Researcher: The target is a Streptomyces RNA polymerase sigma-70 region 4 domain-containing protein: MATQDDVKKIRKDYDEALAGAEVARAKALAQAADQMPQKDIIEATGYSRETVRRIIIEGRKLLATEG

The starting antibody Fv, numbered sequentially along each chain, is: VH: QVQLVQSGAEVKKPGSSVKVSCKASGGSISNSAIGWVRQAPGQGLEWVGSVIVKSGTTNYARKFQGRVTITADKSSNIAYMELTSLRFEDTAVYYCARAKEHFGGALAPLSASALQVWGQGTTVTVSS VL: QSALTQPPSASGSPGQSVTISCTGTYNDVGSLVQVSWYQQHAGKVPKLMIFESSLGPSGVPDRFSGSKSGNTASLTVSGLQAEDEADYYCSSFDFLQFSVVFGGGTKLTVL

This is the structural model for those sequences.
């Protein structure tokens, strides 16, 4: 039904939207980490401690480059 | 903590329909996506479809398009899956599950990609 | 047809590491997006172990890790324990089918 070119375009659009959402989440969790303990972020997100830690580190890097 | 409790086992004849309910307790599903997955005896997991509860937006596996209807009632906190024109190969355990996150807009089709909270399953047996 | 290929079985000894692969069909366009991994013990409901290729939900031990490179996602179970013996399924959104798809499953045996 879909052609290979149709799939490539759909995939590209989704990749860009997901990357944007991931950036926004990383920044938001990093900012939250300045206002609350990491254990509260873990509880609120339902992510593992390691996952929250990695996302916060990424978010802080992203905010620093904007700054 | 949200829990999902499904309706009881069903024995159905070929050509009939089944409607499985999935009631949430311990929290609302109004801001959730609910996915439906089935598993035939001794077989793997097979995705059936999903609904974004707030908007009613659905996504169905091509195999089930035209035979499945997935709905949700926000006020009763119940999601439903109805499968029509039943065949012997529809014999399976049908699970509902709440997605960890859901997406809107152009990303809506991704909403059942991570199914975190699972119901206990409903056995549907199609037998003459 | 499922667009995701998993080995039908895998095995390891207690304390070892085992990696289970999940390969998509469309290498150039990539079929692997929003990859999840599920564990299912016999007679039990599936449990989400990994989402978004590598993220862990709360309550899942860190010895379960996920990665994706090219058109292959991997679940690695380190420090293998007897209770890890189960069926493991990957899932991804498939842009040709325009729906979520599951791999065929891998039976992990702990020797």
């Amino acid at each position: 039904m879909a052609t290979q070119d149709d799939v490539k375009k759909i995939r590209k659009d989704y990749d860009e939207a997901l990357a944007g959402a991931e950036v926004a989440r990383a920044k938001a969790l990093a900012q939250a980490a300045d206002q609350m303990p990491q254990k509260d972020i873990i509880e609120a997100t339902g992510y593992s401690r390691e996952t929250v830690r990695r996302i916060i580190i990424e978010g802080r890097k992203l905010l620093a480059t904007e700054g | 903590q949200v829990q999902l409790v499904q309706s009881g086992a069903e024995v159905k004849k070929p050509g009939s329909s089944v409607k499985v309910s999935c009631k949430a307790s311990g929290g609302s599903i109004s801001n959730s996506a609910i996915g439906w997955v089935r598993q035939a005896p001794g077989q793997g997991l097979e995705w059936v479809g999903s609904v974004i509860v707030k908007s009613g937006t659905t996504n169905y596996a091509r195999k089930f398009q035209g035979r499945v209807t997935i709905t949700a009632d926000k006020s009763s906190n119940i999601a439903y899956m109805e499968l029509t024109s039943l065949r012997f190969e529809d014999t399976a355990v049908y699970y509902c599950a709440r997605a960890k996150e859901h997406f809107g807009g152009a990303l809506a089709p991704l909403s059942a990609s991570a199914l975190q909270v699972w119901g206990q399953g409903t056995t549907v047996t199609v037998s003459s | 047809q499922s667009a995701l290929t998993q080995p039908p079985s895998a095995s390891g000894s207690p304390g070892q590491s085992v990696t289970i692969s999940c390969t998509g069909t469309y290498n150039d366009v990539g079929s692997l997006v929003q990859v999840s991994w599920y564990q299912q013990h016999a007679g039990k409901v599936p449990k989400l172990m990994i989402f978004e290729s590598s993220l862990g939900p709360s309550g899942v031990p860190d010895r379960f890790s996920g990665s994706k490179s090219g058109n292959t996602a991997s679940l690695t179970v380190s420090g293998l324990q007897a209770e890890d013996e189960a069926d493991y399924y990957c899932s991804s959104f498939d842009f040709l089918q325009f729906s979520v798809v599951f791999g065929g499953g891998t039976k992990l045996t702990v020797l």

Where do they meet?

Modeller: Light CDR-L1, light CDR-L3 and heavy CDR-H3 follow a target helix from V7 to L18. Light CDR-L2 and heavy CDR-H3 also meet the target's G46–S48 loop. All structures and binding outcomes here are computed, not measured. Binder residues are labelled heavy or light, and their partners belong to the target.

Researcher: The starting design is our reference. Heavy L107 rests on Y14, A17 and L18, light V29 on V7 and K8, and light V33 grazes R11 and L18. Would you expect heavy L107P with light V29W and V33Q to destabilise the complex?

Modeller: No, it is predicted to be stabilised, and this mutant becomes the reference. Light W29 adds Q4 and a backbone hydrogen bond to R11, while heavy P107 keeps only L18. The broad indole may cover the helix better, though no mutation is isolated.

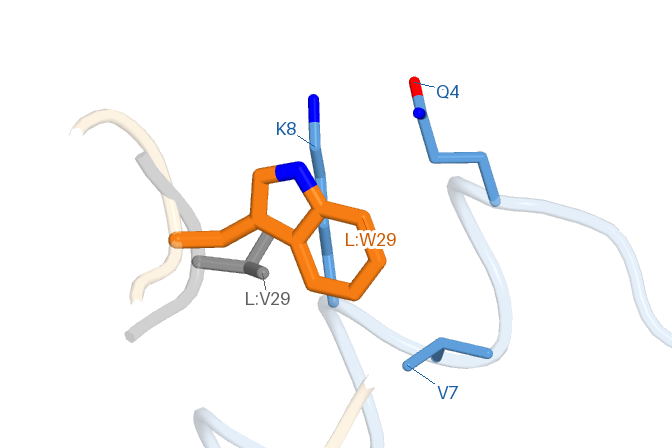
Light V29W beside target Q4, V7 and K8, with the old side chain gray, the new one orange and target residues blue. Only one of the repeated predictions is pictured each time, with dashes for its possible hydrogen bonds; the discussion ignores those that don't recur across predictions.

Researcher: Light framework F51 lies against Y47, and light L55 against T51. Would light F51A with L55I be an upgrade?

Modeller: No, a large predicted downgrade, with no reliable pose. Removing the ring beside Y47 is a plausible cause, but light L55I could contribute.

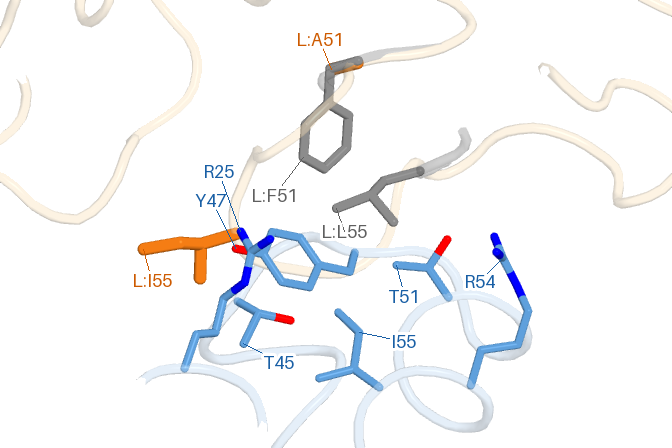
Light F51A and L55I, overlaid on the reference pose, near target R25, Y47 and T51.

Researcher: Light S31 has no steady partner, and light S58 touches G46 and bonds to its backbone. How would you classify light S31K with S58Y?

Modeller: Affinity-enhancing in the prediction, so both carry forward. Light Y58 keeps the backbone bond and reaches I42, probably burying more nonpolar surface. Light K31 gains a backbone hydrogen bond to R11 as light G30 loses one, and light Q34 now bonds to E22.

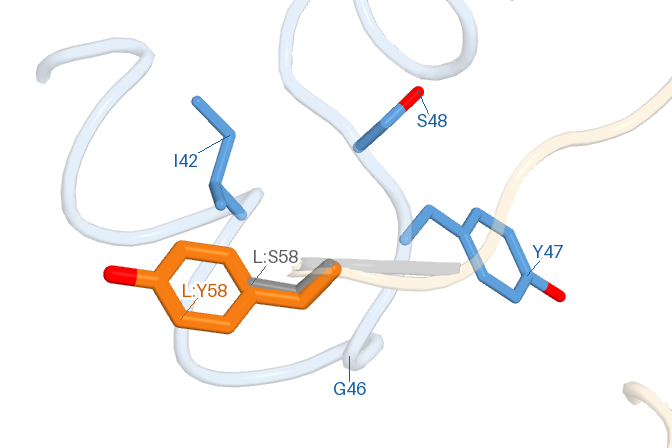
Light S58Y beside target I42, G46, Y47 and S48.

Researcher: Heavy A108 and S111 make no consistent target contact. Would heavy A108F with S111A destabilise the complex?

Modeller: No, predicted stability stays about the same, and the reference stands. Neither new side chain finds a partner.

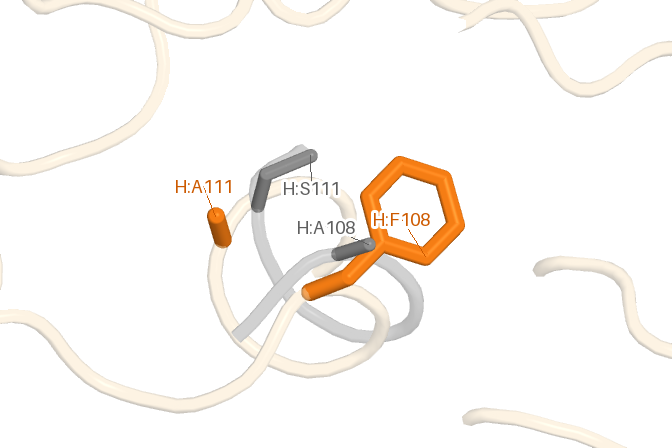
Heavy A108F and S111A, with no target residue close enough to draw.

Researcher: Heavy H102 has no steady contact, while light F95 sits on I10, R11 and Y14. Suppose we swap in heavy H102Y and light F95Y. An upgrade?

Modeller: No, a predicted downgrade. Heavy Y102 only brushes R25, and light Y95 keeps the same partners, so the contacts do not explain it.

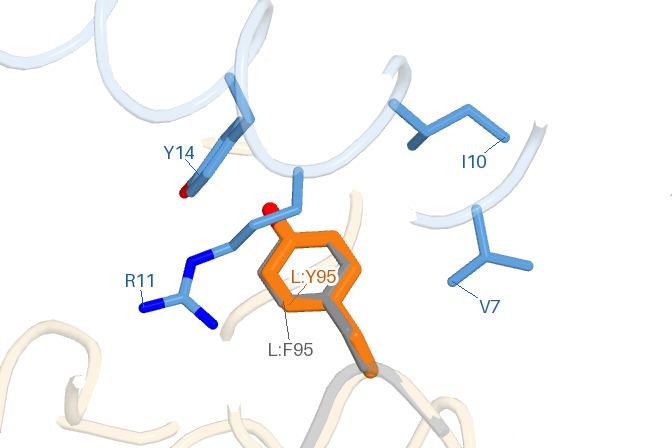
Light F95Y beside target V7, I10, R11 and Y14.

Researcher: Light Q33 now touches Y14 and hydrogen-bonds to D15, and light Y58 covers I42 and G46. Where does light Q33I with Y58S fall?

Modeller: Strongly affinity-reducing, as modelled. Light I33 meets R11 and L18 but cannot bond to D15, light S58 loses I42, and light Q34 lets go of E22. Both polar and packing losses may count.

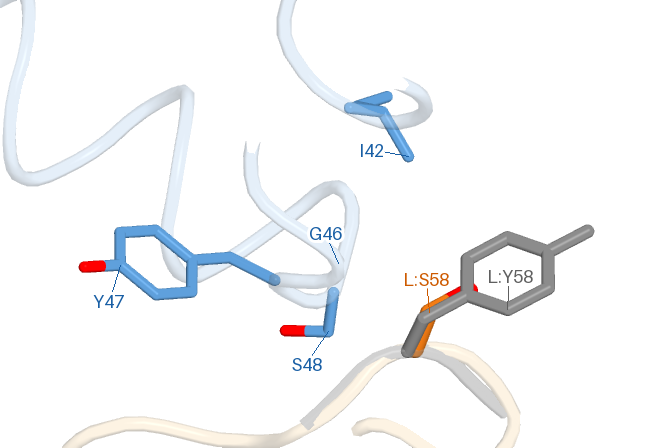
Light Y58S beside target I42, G46, Y47 and S48.

Researcher: Light D28 skims R11, and light G56 bonds through its backbone to S48 and T51. Would light D28Y with G56T destabilise the complex?

Modeller: No, it is predicted to be much more stable, and this is the new reference. Light T56 keeps those bonds and adds side-chain bonds to both residues, suggesting that a small hydroxyl suits this polar spot. Light Y28 gains a backbone bond to R11, as do heavy E101 to Y47 and heavy H102 to R25. The credit cannot be divided.

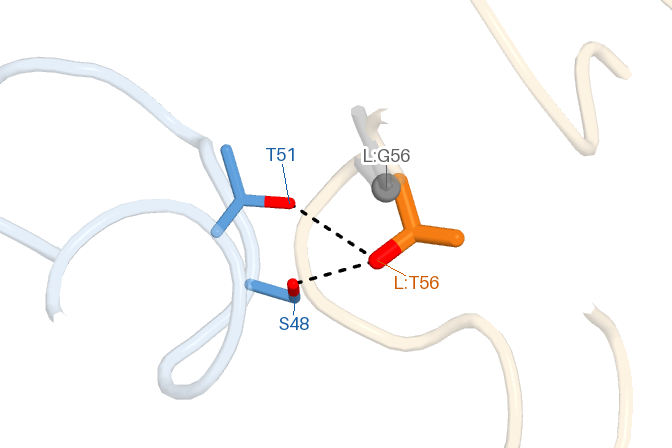
Light G56T beside target S48 and T51.

Researcher: Heavy H102 now contacts A21, E22 and R25, hydrogen-bonding to R25 and Y47. Heavy G105 grazes A21, and light K31 has its backbone bond to R11. Are heavy H102L and G105F with light K31Q an upgrade?

Modeller: No, a computed downgrade. Light Q31 keeps its bond, but heavy L102 makes only glancing contacts and heavy F105 none that last. Leucine lacks histidine's polar nitrogens, which may loosen CDR-H3.

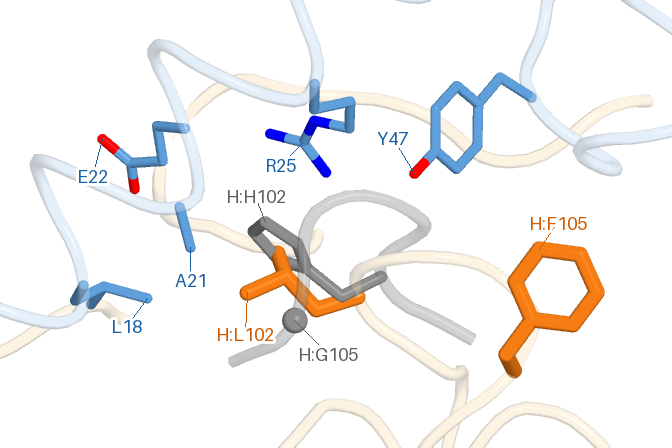
Heavy H102L and G105F near target L18, A21, E22, R25 and Y47.

Researcher: Heavy E101 has a backbone bond to Y47, which light F51 also touches. How do you classify heavy E101L with light F51L?

Modeller: Predicted to reduce affinity sharply. Heavy L101 loses contact, light L51 hardly reaches Y47, and heavy K100 stops leaning on it too. Support around that tyrosine seems to fall away together.

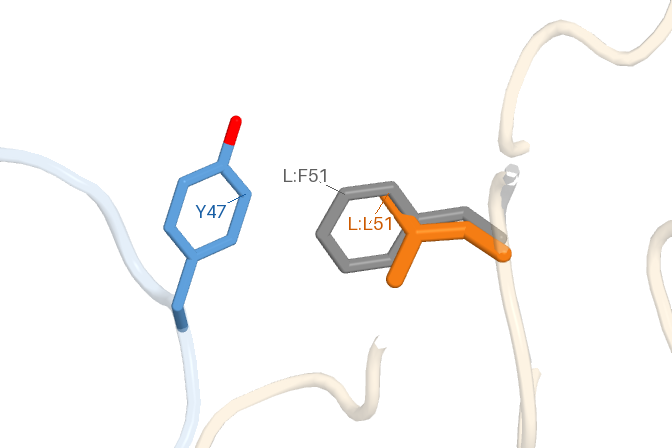
Light F51L beside target Y47.

Researcher: Light Y58 covers I42 and G46, and light F95 spans I10, R11 and Y14. Would light Y58H with F95M destabilise the complex?

Modeller: Yes, greatly, in the prediction. Light H58 keeps the same partners, whereas light M95 retains only R11. That points toward the missing phenyl ring, without clearing the histidine.

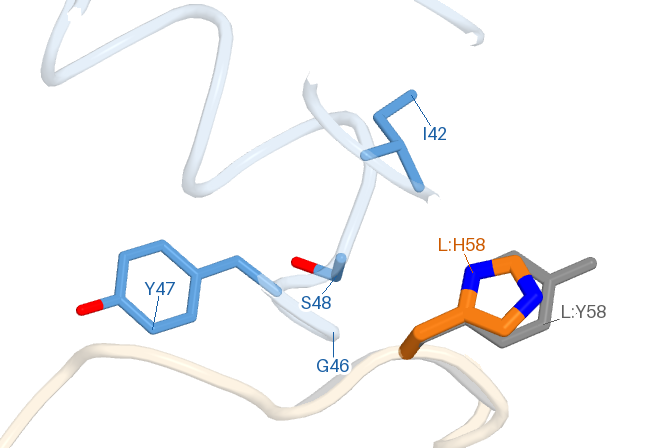
Light Y58H beside target I42, G46, Y47 and S48.

Researcher: Light K31 bonds to R11, light Q33 to D15, and light Y58 reaches I42. Suppose light Q33I and Y58S come with K31D. Is that an upgrade?

Modeller: No, a large predicted downgrade. The D15 and I42 contacts vanish again. Light D31 keeps the backbone bond but forms no salt bridge with R11, so its charge apparently offers no rescue.

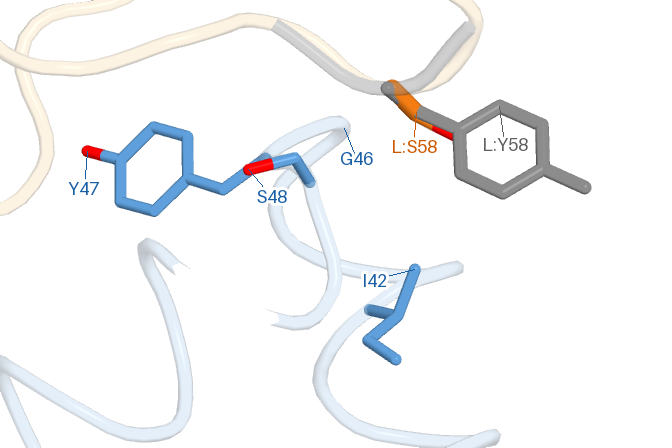
Light Y58S near target I42, G46, Y47 and S48.

Researcher: Light Y26 has no steady partner. Light E52 forms a salt bridge with R25 but sits near the like-charged E22. Which class is light Y26N with E52K?

Modeller: Heavily affinity-reducing by prediction, and no dependable pose emerges. Lysine might suit E22, but it would replace attraction to R25 with repulsion. An indirect effect of light Y26N remains possible.

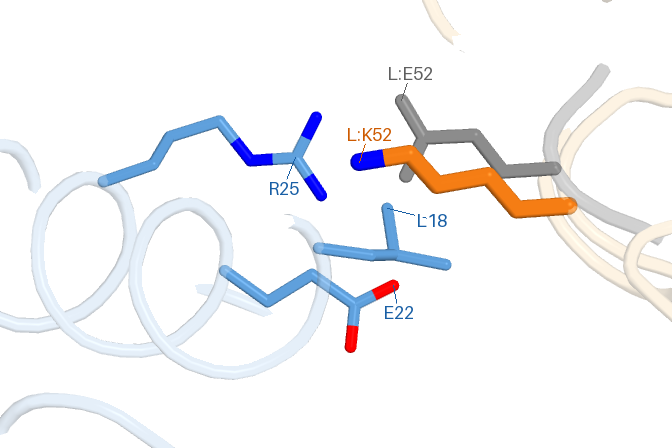
Light E52K beside target L18, E22 and R25.

Researcher: Light L32 just brushes R11, and light P57 brushes G46, Y47 and S48. Would light L32S with P57G destabilise the complex?

Modeller: Yes, the predicted loss is large. Light S32 gains Y14 and bonds to D15, and light G57 stays marginal, but heavy E101 and H102 lose their backbone bonds to Y47 and R25. The binder seems to shift, gaining at one loop while losing at another.

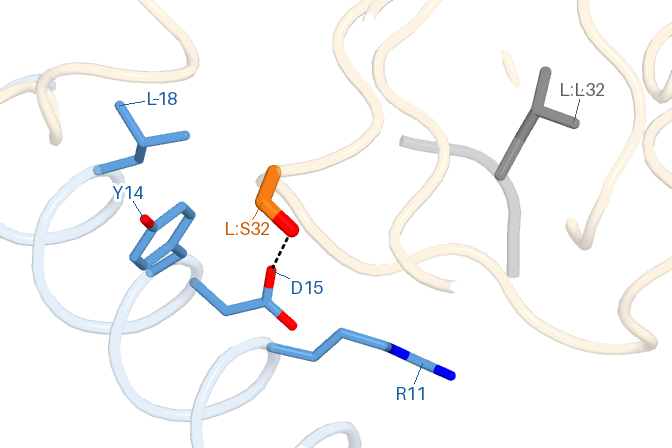
Light L32S near target R11, Y14, D15 and L18, with the reference overlaid on the mutant's pose.

Researcher: Heavy G104 grazes A21, A24 and R25. Light W29 bonds to Q4 and covers V7, K8 and R11. Would heavy G104F with light W29I be an upgrade?

Modeller: No, a steep predicted downgrade. Heavy F104 reaches A24, R25 and A28, but light I29 keeps only R11, and those same CDR-H3 backbone bonds go. Isoleucine probably cannot replace the indole's reach, and the phenyl may displace CDR-H3.

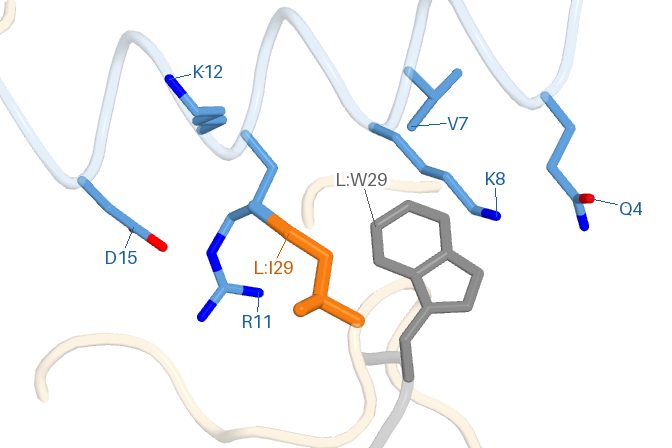
Light W29I near target Q4, V7, K8 and R11.

Researcher: Heavy K100 bonds to the G46 backbone and, like light F51, rests on Y47. Heavy G104 is only a glancing contact. How do you classify heavy K100G and G104A with light F51I?

Modeller: Strongly affinity-reducing, as computed. None of the three new residues holds a contact. Stripping two supports from Y47 is the likeliest reason.

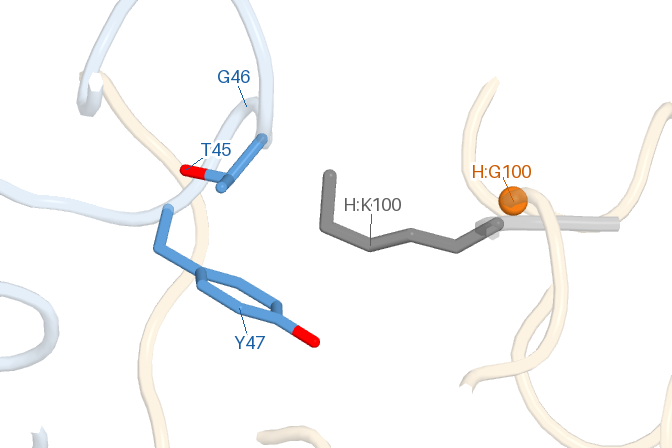
Heavy K100G beside target T45, G46 and Y47.

Researcher: Heavy G105 skims A21, and light L96 touches V7. Would heavy G105F with light L96M destabilise the complex?

Modeller: Yes, it is predicted to be less stable. Light M96 keeps V7 and heavy F105 reaches A24 and R25, but heavy E101 and H102 lose backbone bonds. Both mutants containing heavy G105F fare worse, hinting that the loop needs glycine's small size or flexibility.

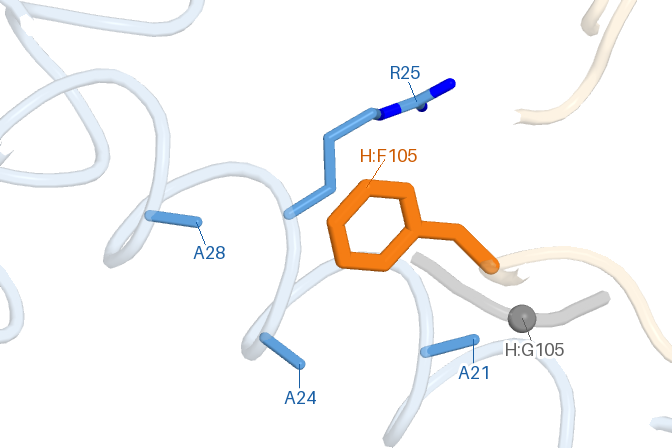
Heavy G105F beside target A21, A24, R25 and A28.

Researcher: Which design comes out best?

Modeller: The one carrying heavy L107P and light D28Y, V29W, S31K, V33Q, G56T and S58Y. Its predicted binding is far better than the starting design's, and its modelled interface is confident: VH: QVQLVQSGAEVKKPGSSVKVSCKASGGSISNSAIGWVRQAPGQGLEWVGSVIVKSGTTNYARKFQGRVTITADKSSNIAYMELTSLRFEDTAVYYCARAKEHFGGAPAPLSASALQVWGQGTTVTVSS VL: QSALTQPPSASGSPGQSVTISCTGTYNYWGKLQQVSWYQQHAGKVPKLMIFESSLTPYGVPDRFSGSKSGNTASLTVSGLQAEDEADYYCSSFDFLQFSVVFGGGTKLTVL

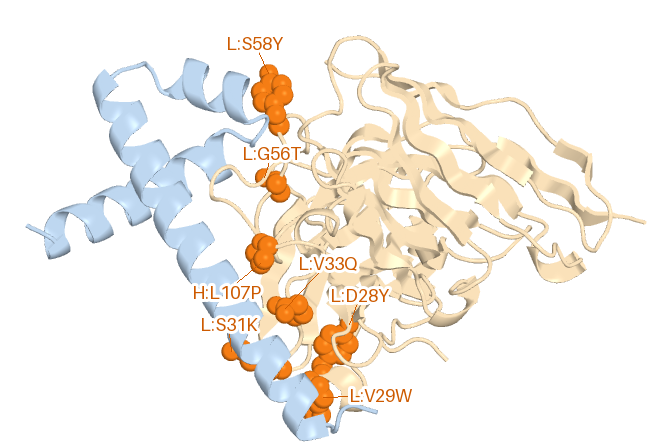
The final complex, with the target pale blue, the binder pale orange and side chains changed from the start as orange spheres.

Researcher: What does this target want from a binder?

Modeller: With the caveat that mutations come in groups, the predictions favor aromatic cover of the helix: light W29 over V7 and K8, and light F95 over I10 and Y14. Nonpolar heavy P107 and L110 cover Y14 and L18. Polar partners belong alongside, with light Q33 at D15, light Q34 at E22, and acidic light E52 and heavy H102 at R25.

At the target loop, they favor light F51 and heavy K100 against Y47, light Y58 against I42, and light T56's hydroxyl at S48 and T51. They argue against shrinking those aromatics, making light 33 nonpolar or light 52 positive, and replacing heavy G104 or G105. New contacts bring no predicted gain when CDR-H3 loses its bonds to R25 and Y47.